# Edits to a minibinder against formylmethanofuran dehydrogenase subunit C

The target was molybdenum-containing formylmethanofuran dehydrogenase 1 subunit C.

Target sequence: MAEKKITLNMITCRTIQQGVGMEAGKTSQKYFDACTIMHMHPDDMKRLGVWKNTNVRVTSSAGSVIVKAVETREDLVPGLAHIPMGPWANRIVPAYTFSTGEPCFKGFPVDVEVAANERIMGAVEVLQDACGLLRK

Starting binder sequence: SNYQEEMLDPTFIESLADLLEYYDDKEEIEEFVKENFAPYKDFFKEFVKKMRNLGYKKQAETLIKIMQ

The two are predicted to dock like this:
Amino acid sequence: MAEKKITLNMITCRTIQQGVGMEAGKTSQKYFDACTIMHMHPDDMKRLGVWKNTNVRVTSSAGSVIVKAVETREDLVPGLAHIPMGPWANRIVPAYTFSTGEPCFKGFPVDVEVAANERIMGAVEVLQDACGLLRK
Amino acid sequence: SNYQEEMLDPTFIESLADLLEYYDDKEEIEEFVKENFAPYKDFFKEFVKKMRNLGYKKQAETLIKIMQ
Repeated sequence: MAEKKITLNMITCRTIQQGVGMEAGKTSQKYFDACTIMHMHPDDMKRLGVWKNTNVRVTSSAGSVIVKAVETREDLVPGLAHIPMGPWANRIVPAYTFSTGEPCFKGFPVDVEVAANERIMGAVEVLQDACGLLRK
Repeated sequence: SNYQEEMLDPTFIESLADLLEYYDDKEEIEEFVKENFAPYKDFFKEFVKKMRNLGYKKQAETLIKIMQ
């Protein structure tokens, strides 16, 4: 039985900056594709009834963002989710969890629900949303 | 303005710094920057100072260059 909404512990990892050339890509599309995903455990995707590459709405105390659910089998256990560090993850990071040098496993609760027909915001659009400048 | 207080949040500053460094479509970013900082010179100075203090000095210089 698929749940309408599930609660996961979300983590976001700081990107290691190395002077030159360690980024997700040299184009806006590569950057966008690398940052607008949420890695989920297949068990959690099954609980939600979401297929891989389906958009989800991720909600925390700081707000909501639409990202693409991506299945991972590596270091995530059921109940953990990961959005790569960037403007979309930052849209929902609570202010009190902003840190320097902390481990990637420090997380915060998020609600996740299927948003298959909702659009992922562009990079500038998500900034506008974060500070209340987005047109309505 | 409510917008300025929220733009000074460290998470917003980090997001803009990330775009200034890694996002290749400069026209959209520059338009956003000019629209939101050009009318507010004192706010812009405060924003740049905070961005530097958070460790984003290279990105702060890029932001200043856009505003020239």

All structures and binding effects described here were computed, not measured.

## Lysine in place of Thr11

With lysine in place of Thr11, the binder was predicted to grip the target more tightly than the starting design did. In the binder's second helix, threonine had rested against target Asn90. Lysine hydrogen-bonded to Asn90 through its backbone, lay against target Val93 and Phe98, and donated a hydrogen bond to the Val93 backbone. A longer but fairly slim side chain probably suited this site. The mutant became the reference, the best design so far and the base for further edits.

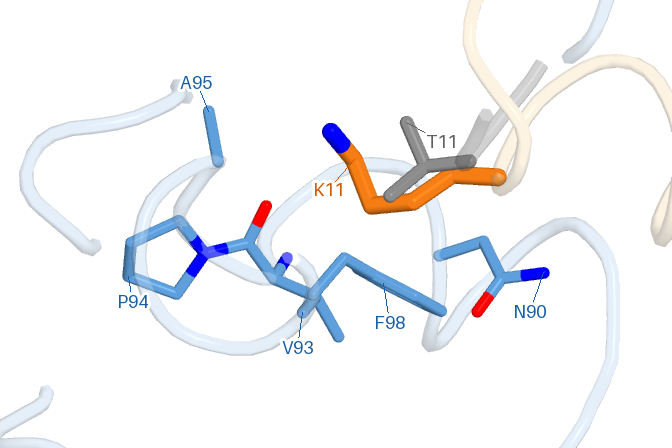
Lysine (orange) in place of Thr11 (gray), with target Asn90, Val93 and Phe98 (blue). Throughout, dashed lines are the polar contacts of just the one model drawn; the description keeps to bonds found in a majority of the models.

## Leucine in place of Tyr23

Leucine in place of Tyr23 had no net effect on predicted binding. At this binder loop position, leucine kept tyrosine's contacts with target Ser28 and Tyr31 but lost Ala123, while binder Ile29 gained target Val124. The aromatic ring appeared dispensable, and the reference stayed unchanged.

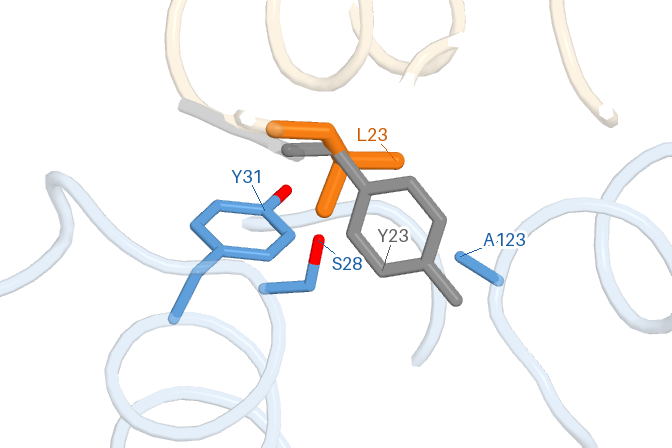
Leucine in place of Tyr23, with target Ser28, Tyr31 and Ala123.

## Leucine in place of Tyr3

Relative to the reference, the mutant with leucine in place of Tyr3 was expected to bind about the same. Tyrosine, in the first helix, had leaned on target Leu133, and leucine touched both Leu133 and Cys131. Either hydrophobic side chain seemed adequate, and the edit was not kept.

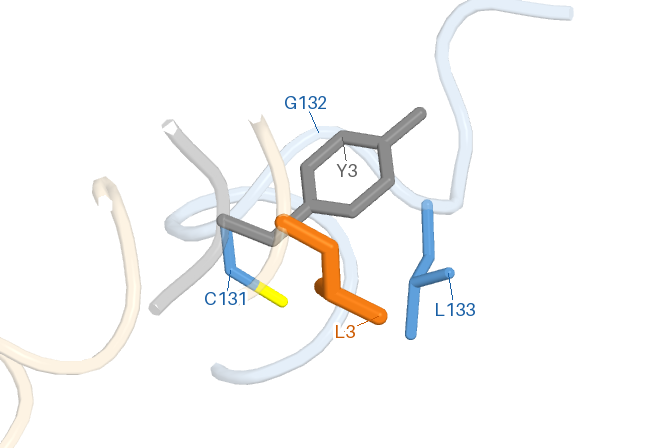
Leucine in place of Tyr3, with target Cys131 and Leu133.

## Tyrosine in place of Glu28

Tyrosine in place of Glu28 reduced predicted binding and was dropped. Both side chains met target Val124 from the binder's third helix, and binder Leu16 even gained contact with target Leu127. A ring might seem a better partner for valine than an acid does, and the contacts did not explain the loss.

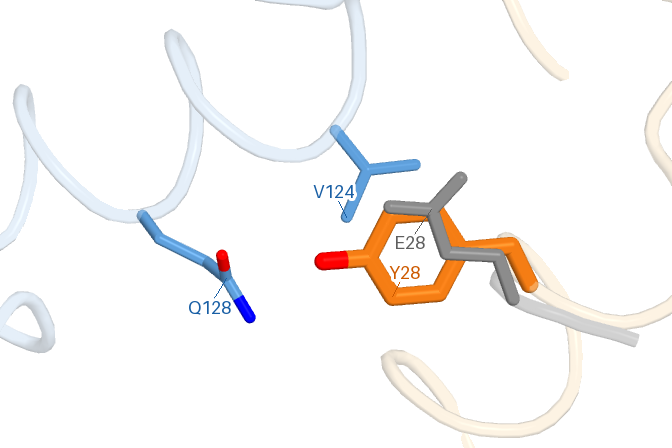
Tyrosine in place of Glu28, with target Val124 and Gln128.

## Leucine in place of Phe32

The mutant with leucine in place of binder Phe32 was predicted to be strongly affinity-reducing and was discarded. From the third helix, phenylalanine had spanned Val124, Leu127 and Gln128 on a target helix. Leucine no longer reached Leu127, and binder Met7 lost target Cys131. Hydrophobicity alone was apparently insufficient, and this surface probably needed the breadth of the ring.

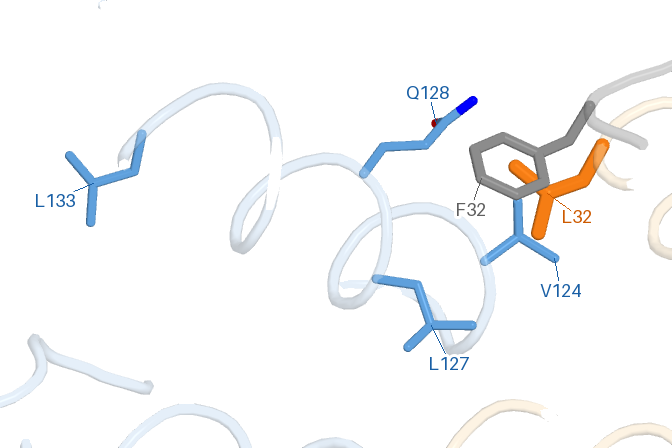
Leucine in place of binder Phe32, with target Val124, Leu127 and Gln128.

## Tyrosine in place of Asp24

Once tyrosine stood in place of Asp24, the modelled grip was about as tight as that of the reference. Contact from this binder loop residue shifted from target Thr27 and Ser28 to Lys26 and Thr27. The larger side chain seemed merely to trade neighbours, and it was not retained.

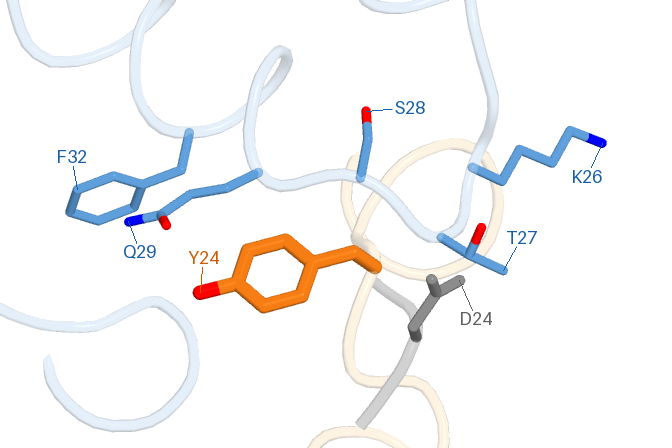
Tyrosine in place of Asp24, with target Lys26, Thr27 and Ser28.

## Glutamine in place of Phe32

Glutamine in place of binder Phe32 severely impaired predicted binding, so phenylalanine stayed. The mutant could not be placed on the target with confidence, leaving its contacts unknown. A polar amide was presumably a poor substitute for the ring that had covered target Val124 and Leu127.

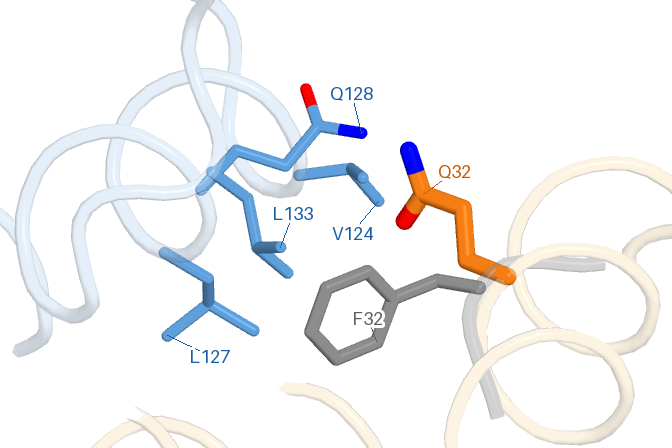
Glutamine in place of binder Phe32, laid onto the reference pose, with target Val124, Leu127 and Gln128.

## Asparagine in place of Asp24, serine in place of Phe32

Compared with the reference, a binder with asparagine in place of Asp24 and serine in place of Phe32 was expected to bind far worse. No reliable arrangement of the complex emerged, and neither edit was kept. The earlier mutants made the missing ring over target Leu127 the likelier cause, although neither of these edits was tested alone.

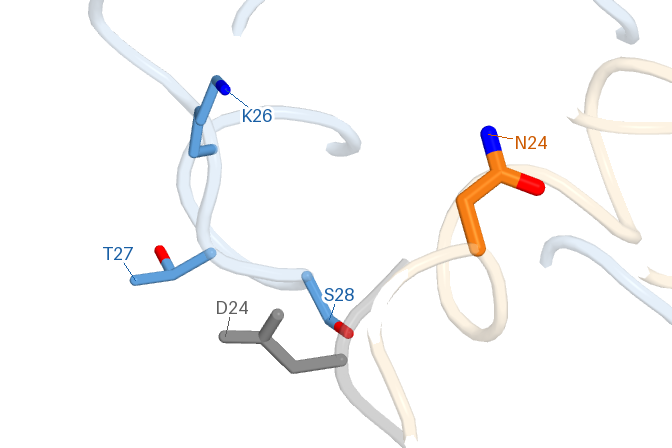
Asparagine in place of Asp24, laid onto the reference pose, with target Lys26, Thr27 and Ser28.

## Glutamate in place of Leu19

Glutamate in place of Leu19 greatly reduced predicted binding and was rejected. From the second helix, leucine had nestled among target Tyr31, Pro87, Ala123 and Leu127. The mutant's binding geometry was uncertain, but burying a carboxylate among such nonpolar neighbours would probably strip away its water with little compensation.

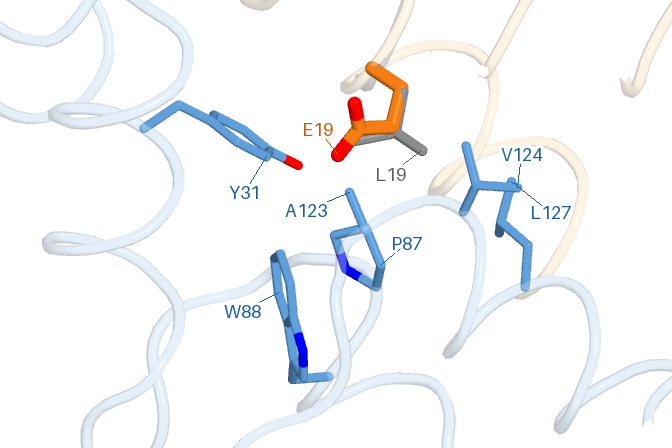
Glutamate in place of Leu19, laid onto the reference pose, with target Tyr31, Pro87, Ala123 and Leu127.

## Glycine in place of Glu14

The mutant with glycine in place of Glu14 was computed to be affinity-neutral and was not adopted. Glutamate, in the second helix, had touched target Met85 and hydrogen-bonded to Asn90, whereas glycine only grazed Asn90. Those interactions apparently added little, as often happens when water can supply equivalent hydrogen bonds.

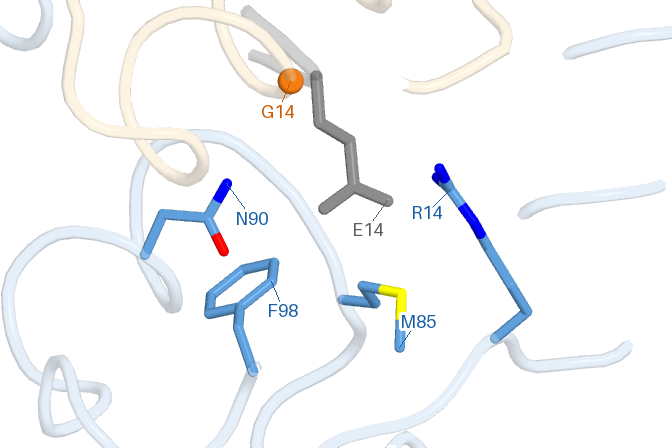
Glycine in place of binder Glu14, with target Met85 and Asn90.

## Aspartate in place of Ser15, leucine in place of Lys41

With aspartate in place of Ser15 and leucine in place of Lys41, the binder was predicted to hold the target more loosely than the reference did. In the second helix, aspartate kept serine's contact with target Pro87 and its hydrogen bond to Asn90, and also reached Leu127. However, binder Lys11 and Glu14 lost their hydrogen bonds to Asn90. Position 41, in the fourth helix, had no lasting target contact in either form. A charge beside nonpolar residues may have been unfavorable, but the edits were not separated. Both were dropped.

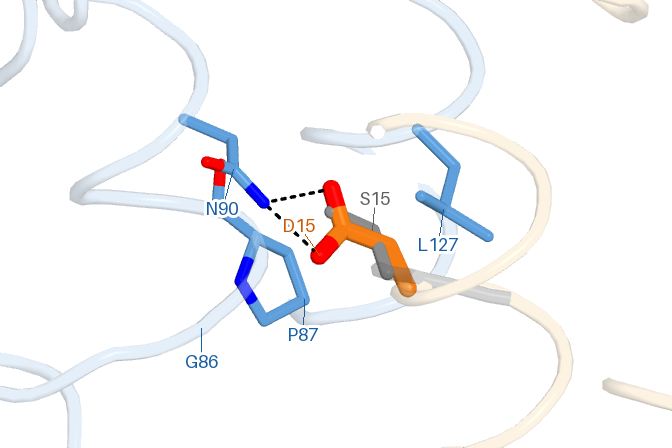
Aspartate in place of Ser15, with target Pro87, Asn90 and Leu127.

## Tyrosine in place of Lys11, glutamine in place of Tyr56

Tyrosine in place of Lys11 and glutamine in place of Tyr56 together impaired predicted binding, and the reference stood. The new tyrosine spread over target Asn90, Val93, Pro94, Ala95, Thr97 and Phe98, adding hydrogen bonds to Thr97 and Phe98. Glutamine, at a loop position previously without steady contact, just brushed target Arg14. Meanwhile, binder Glu6 lost target Cys131, and binder Glu14 lost target Met85 and Asn90. The bulky ring may have gained local contacts at the expense of others, though either edit could have been responsible.

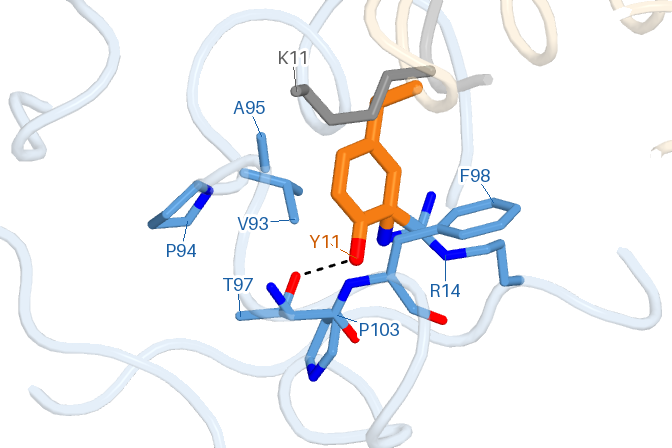
Tyrosine in place of Lys11, with target Val93, Pro94, Ala95, Thr97 and Phe98.

## Leucine in place of Lys11

Against the reference, the mutant with leucine in place of Lys11 was expected to bind about equally well. Leucine kept the backbone hydrogen bond to target Asn90 and the packing against Val93, but lost the Val93 hydrogen bond and the Phe98 contact. This suggested that lysine's advantage over threonine owed more to its carbon chain than to its charge. Lysine remained.

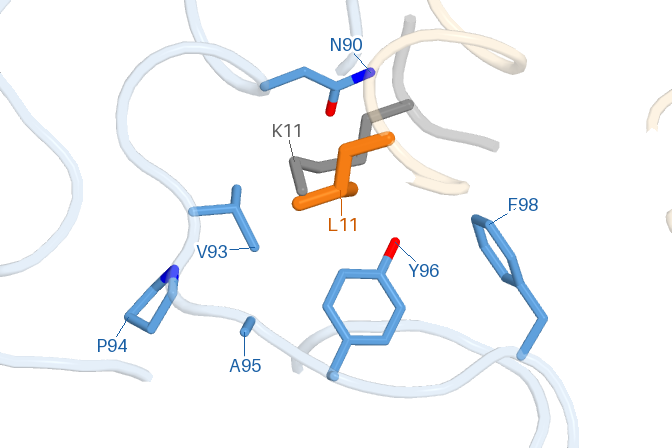
Leucine in place of Lys11, with target Asn90, Val93 and Phe98.

## Tyrosine in place of Lys11, serine in place of Phe32

Tyrosine in place of Lys11 with serine in place of binder Phe32 sharply reduced predicted binding, and neither was carried forward. Tyrosine again lay across target Val93, Ala95 and Phe98. Serine hydrogen-bonded to target Gln128 but gave up the ring's packing against Val124 and Leu127. That loss probably dominated, given the other mutants at position 32, although tyrosine may have contributed.

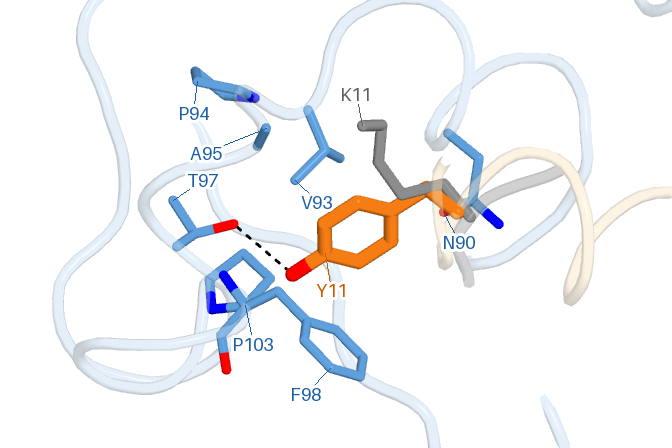
Tyrosine in place of Lys11, with target Asn90, Val93, Ala95 and Phe98.

## Arginine in place of Glu6

The mutant with arginine in place of Glu6 was predicted to be affinity-enhancing and became the reference. Both side chains rested on target Cys131 from the first helix. Elsewhere, binder Tyr3 gained target Cys131 and binder Asp24 gained target Lys26. These small changes offered no clear explanation. One possibility was electrostatic: Cys131 ended a target helix, where free backbone carbonyls tend to favor a positive neighbour over a negative one.

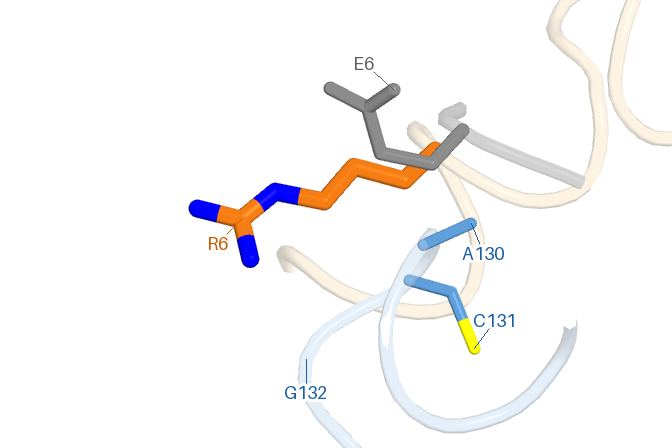
Arginine in place of Glu6, with target Ala130, Cys131 and Gly132.

## Histidine in place of Leu16

With histidine in place of Leu16, the modelled grip was far looser than that of the reference, and the edit was discarded. Leucine, in the second helix, had only skimmed target Leu127, and the mutant yielded no trustworthy complex, so contacts could not explain the size of the loss. Leucine may have supported the binder's own hydrophobic core, where polar histidine would fit poorly.

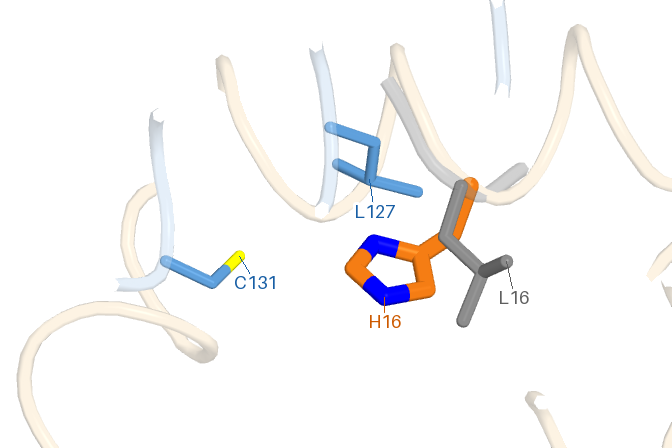
Histidine in place of Leu16, with target Leu127 and Cys131.

## Serine in place of Glu14, glycine in place of Tyr23

Serine in place of Glu14 and glycine in place of Tyr23 together enhanced predicted binding, and both entered the reference. Serine exchanged glutamate's hydrogen bond to target Asn90 for contact with Phe98. Glycine gave up tyrosine's packing on target Ser28 and Ala123 and scarcely met Tyr31. Binder Asp24 shifted from target Lys26 and Thr27 to Gln29, while binder Arg6 and Lys11 gained hydrogen bonds to the backbones of target Cys131 and Val93, respectively. Glycine's flexibility may have let the loop settle differently, but neither edit could be credited alone.

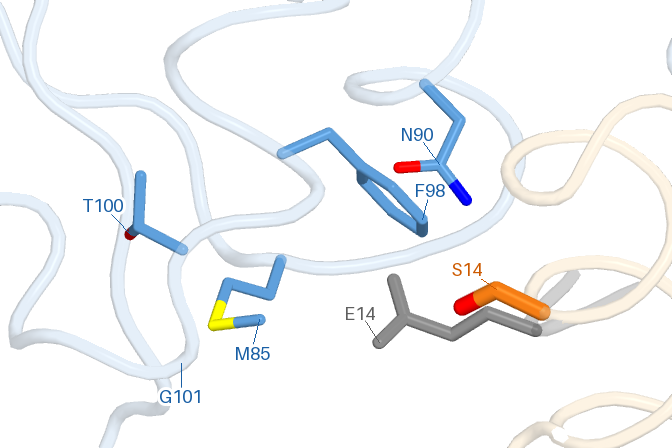
Serine in place of Glu14, with target Met85, Asn90 and Phe98.

## Glutamate in place of Ser14, leucine in place of Met67

Relative to the reference, the mutant with glutamate in place of Ser14 and leucine in place of Met67 was expected to bind much the same, and it was not kept. Glutamate touched target Met85 and Phe98 and restored the hydrogen bond to Asn90. Position 67, in the fifth helix, made no stable target contact either way. This tolerance at position 14 hinted that Gly23 mattered more to the preceding gain, provided Leu67 masked nothing.

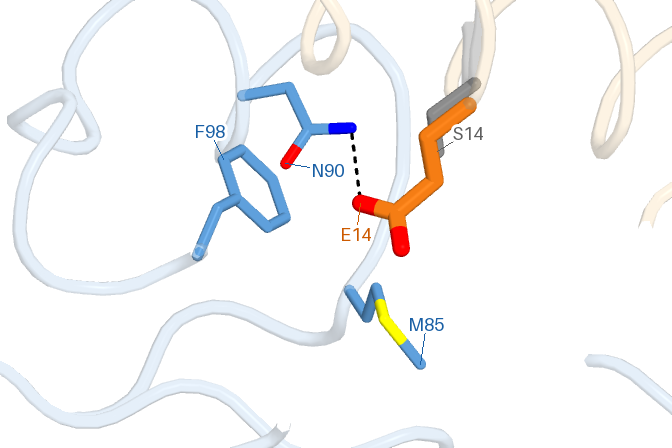
Glutamate in place of Ser14, with target Met85, Asn90 and Phe98.

## The resulting design

The best design carried arginine in place of Glu6, lysine in place of Thr11, serine in place of Glu14 and glycine in place of Tyr23. It was predicted to bind far better than the start, with a confidently modelled interface.

Final binder sequence: SNYQERMLDPKFISSLADLLEYGDDKEEIEEFVKENFAPYKDFFKEFVKKMRNLGYKKQAETLIKIMQ

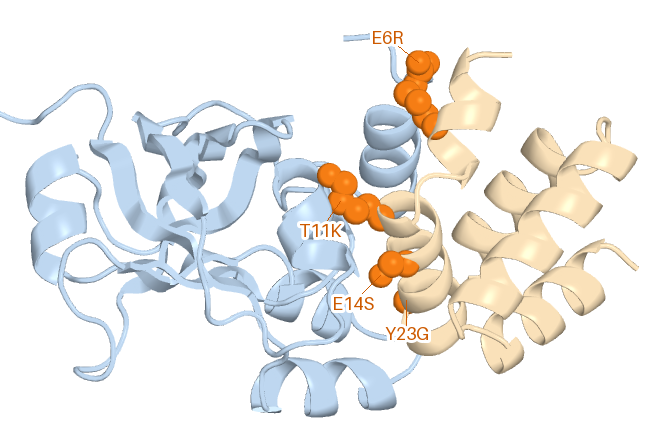
The final complex, with the target pale blue, the binder pale orange and side chains that differ from the start as orange spheres.

## What the target wanted from a binder

Above all, the predictions favored a hydrophobic centre around target Leu127. Binder Phe32 supplied a broad ring, Leu19 filled a nonpolar site, and Leu16 probably supported them. Binder Met7, Pro10 and Phe12 added packing against target Cys131, Phe98 and Leu127 but were never varied.

Around that centre, the predictions favored arginine at binder position 6, near the end of a target helix, and lysine or leucine at position 11, reaching target Val93. Binder Gly23, paired with Ser14, accompanied a loop in which Asp24 hydrogen-bonded to the backbone of target Lys30, Tyr31 and Phe32. Binder positions 3, 14 and 24 tolerated the single edits tried.

The predictions argued against shrinking binder Phe32, placing polar or charged groups at positions 16, 19 or 32, and putting tyrosine at 28. Aspartate at 15 and tyrosine at 11 were also suspect, though tested only alongside other edits. Extra contacts alone were a poor guide to predicted affinity, and every gain left the hydrophobic centre intact.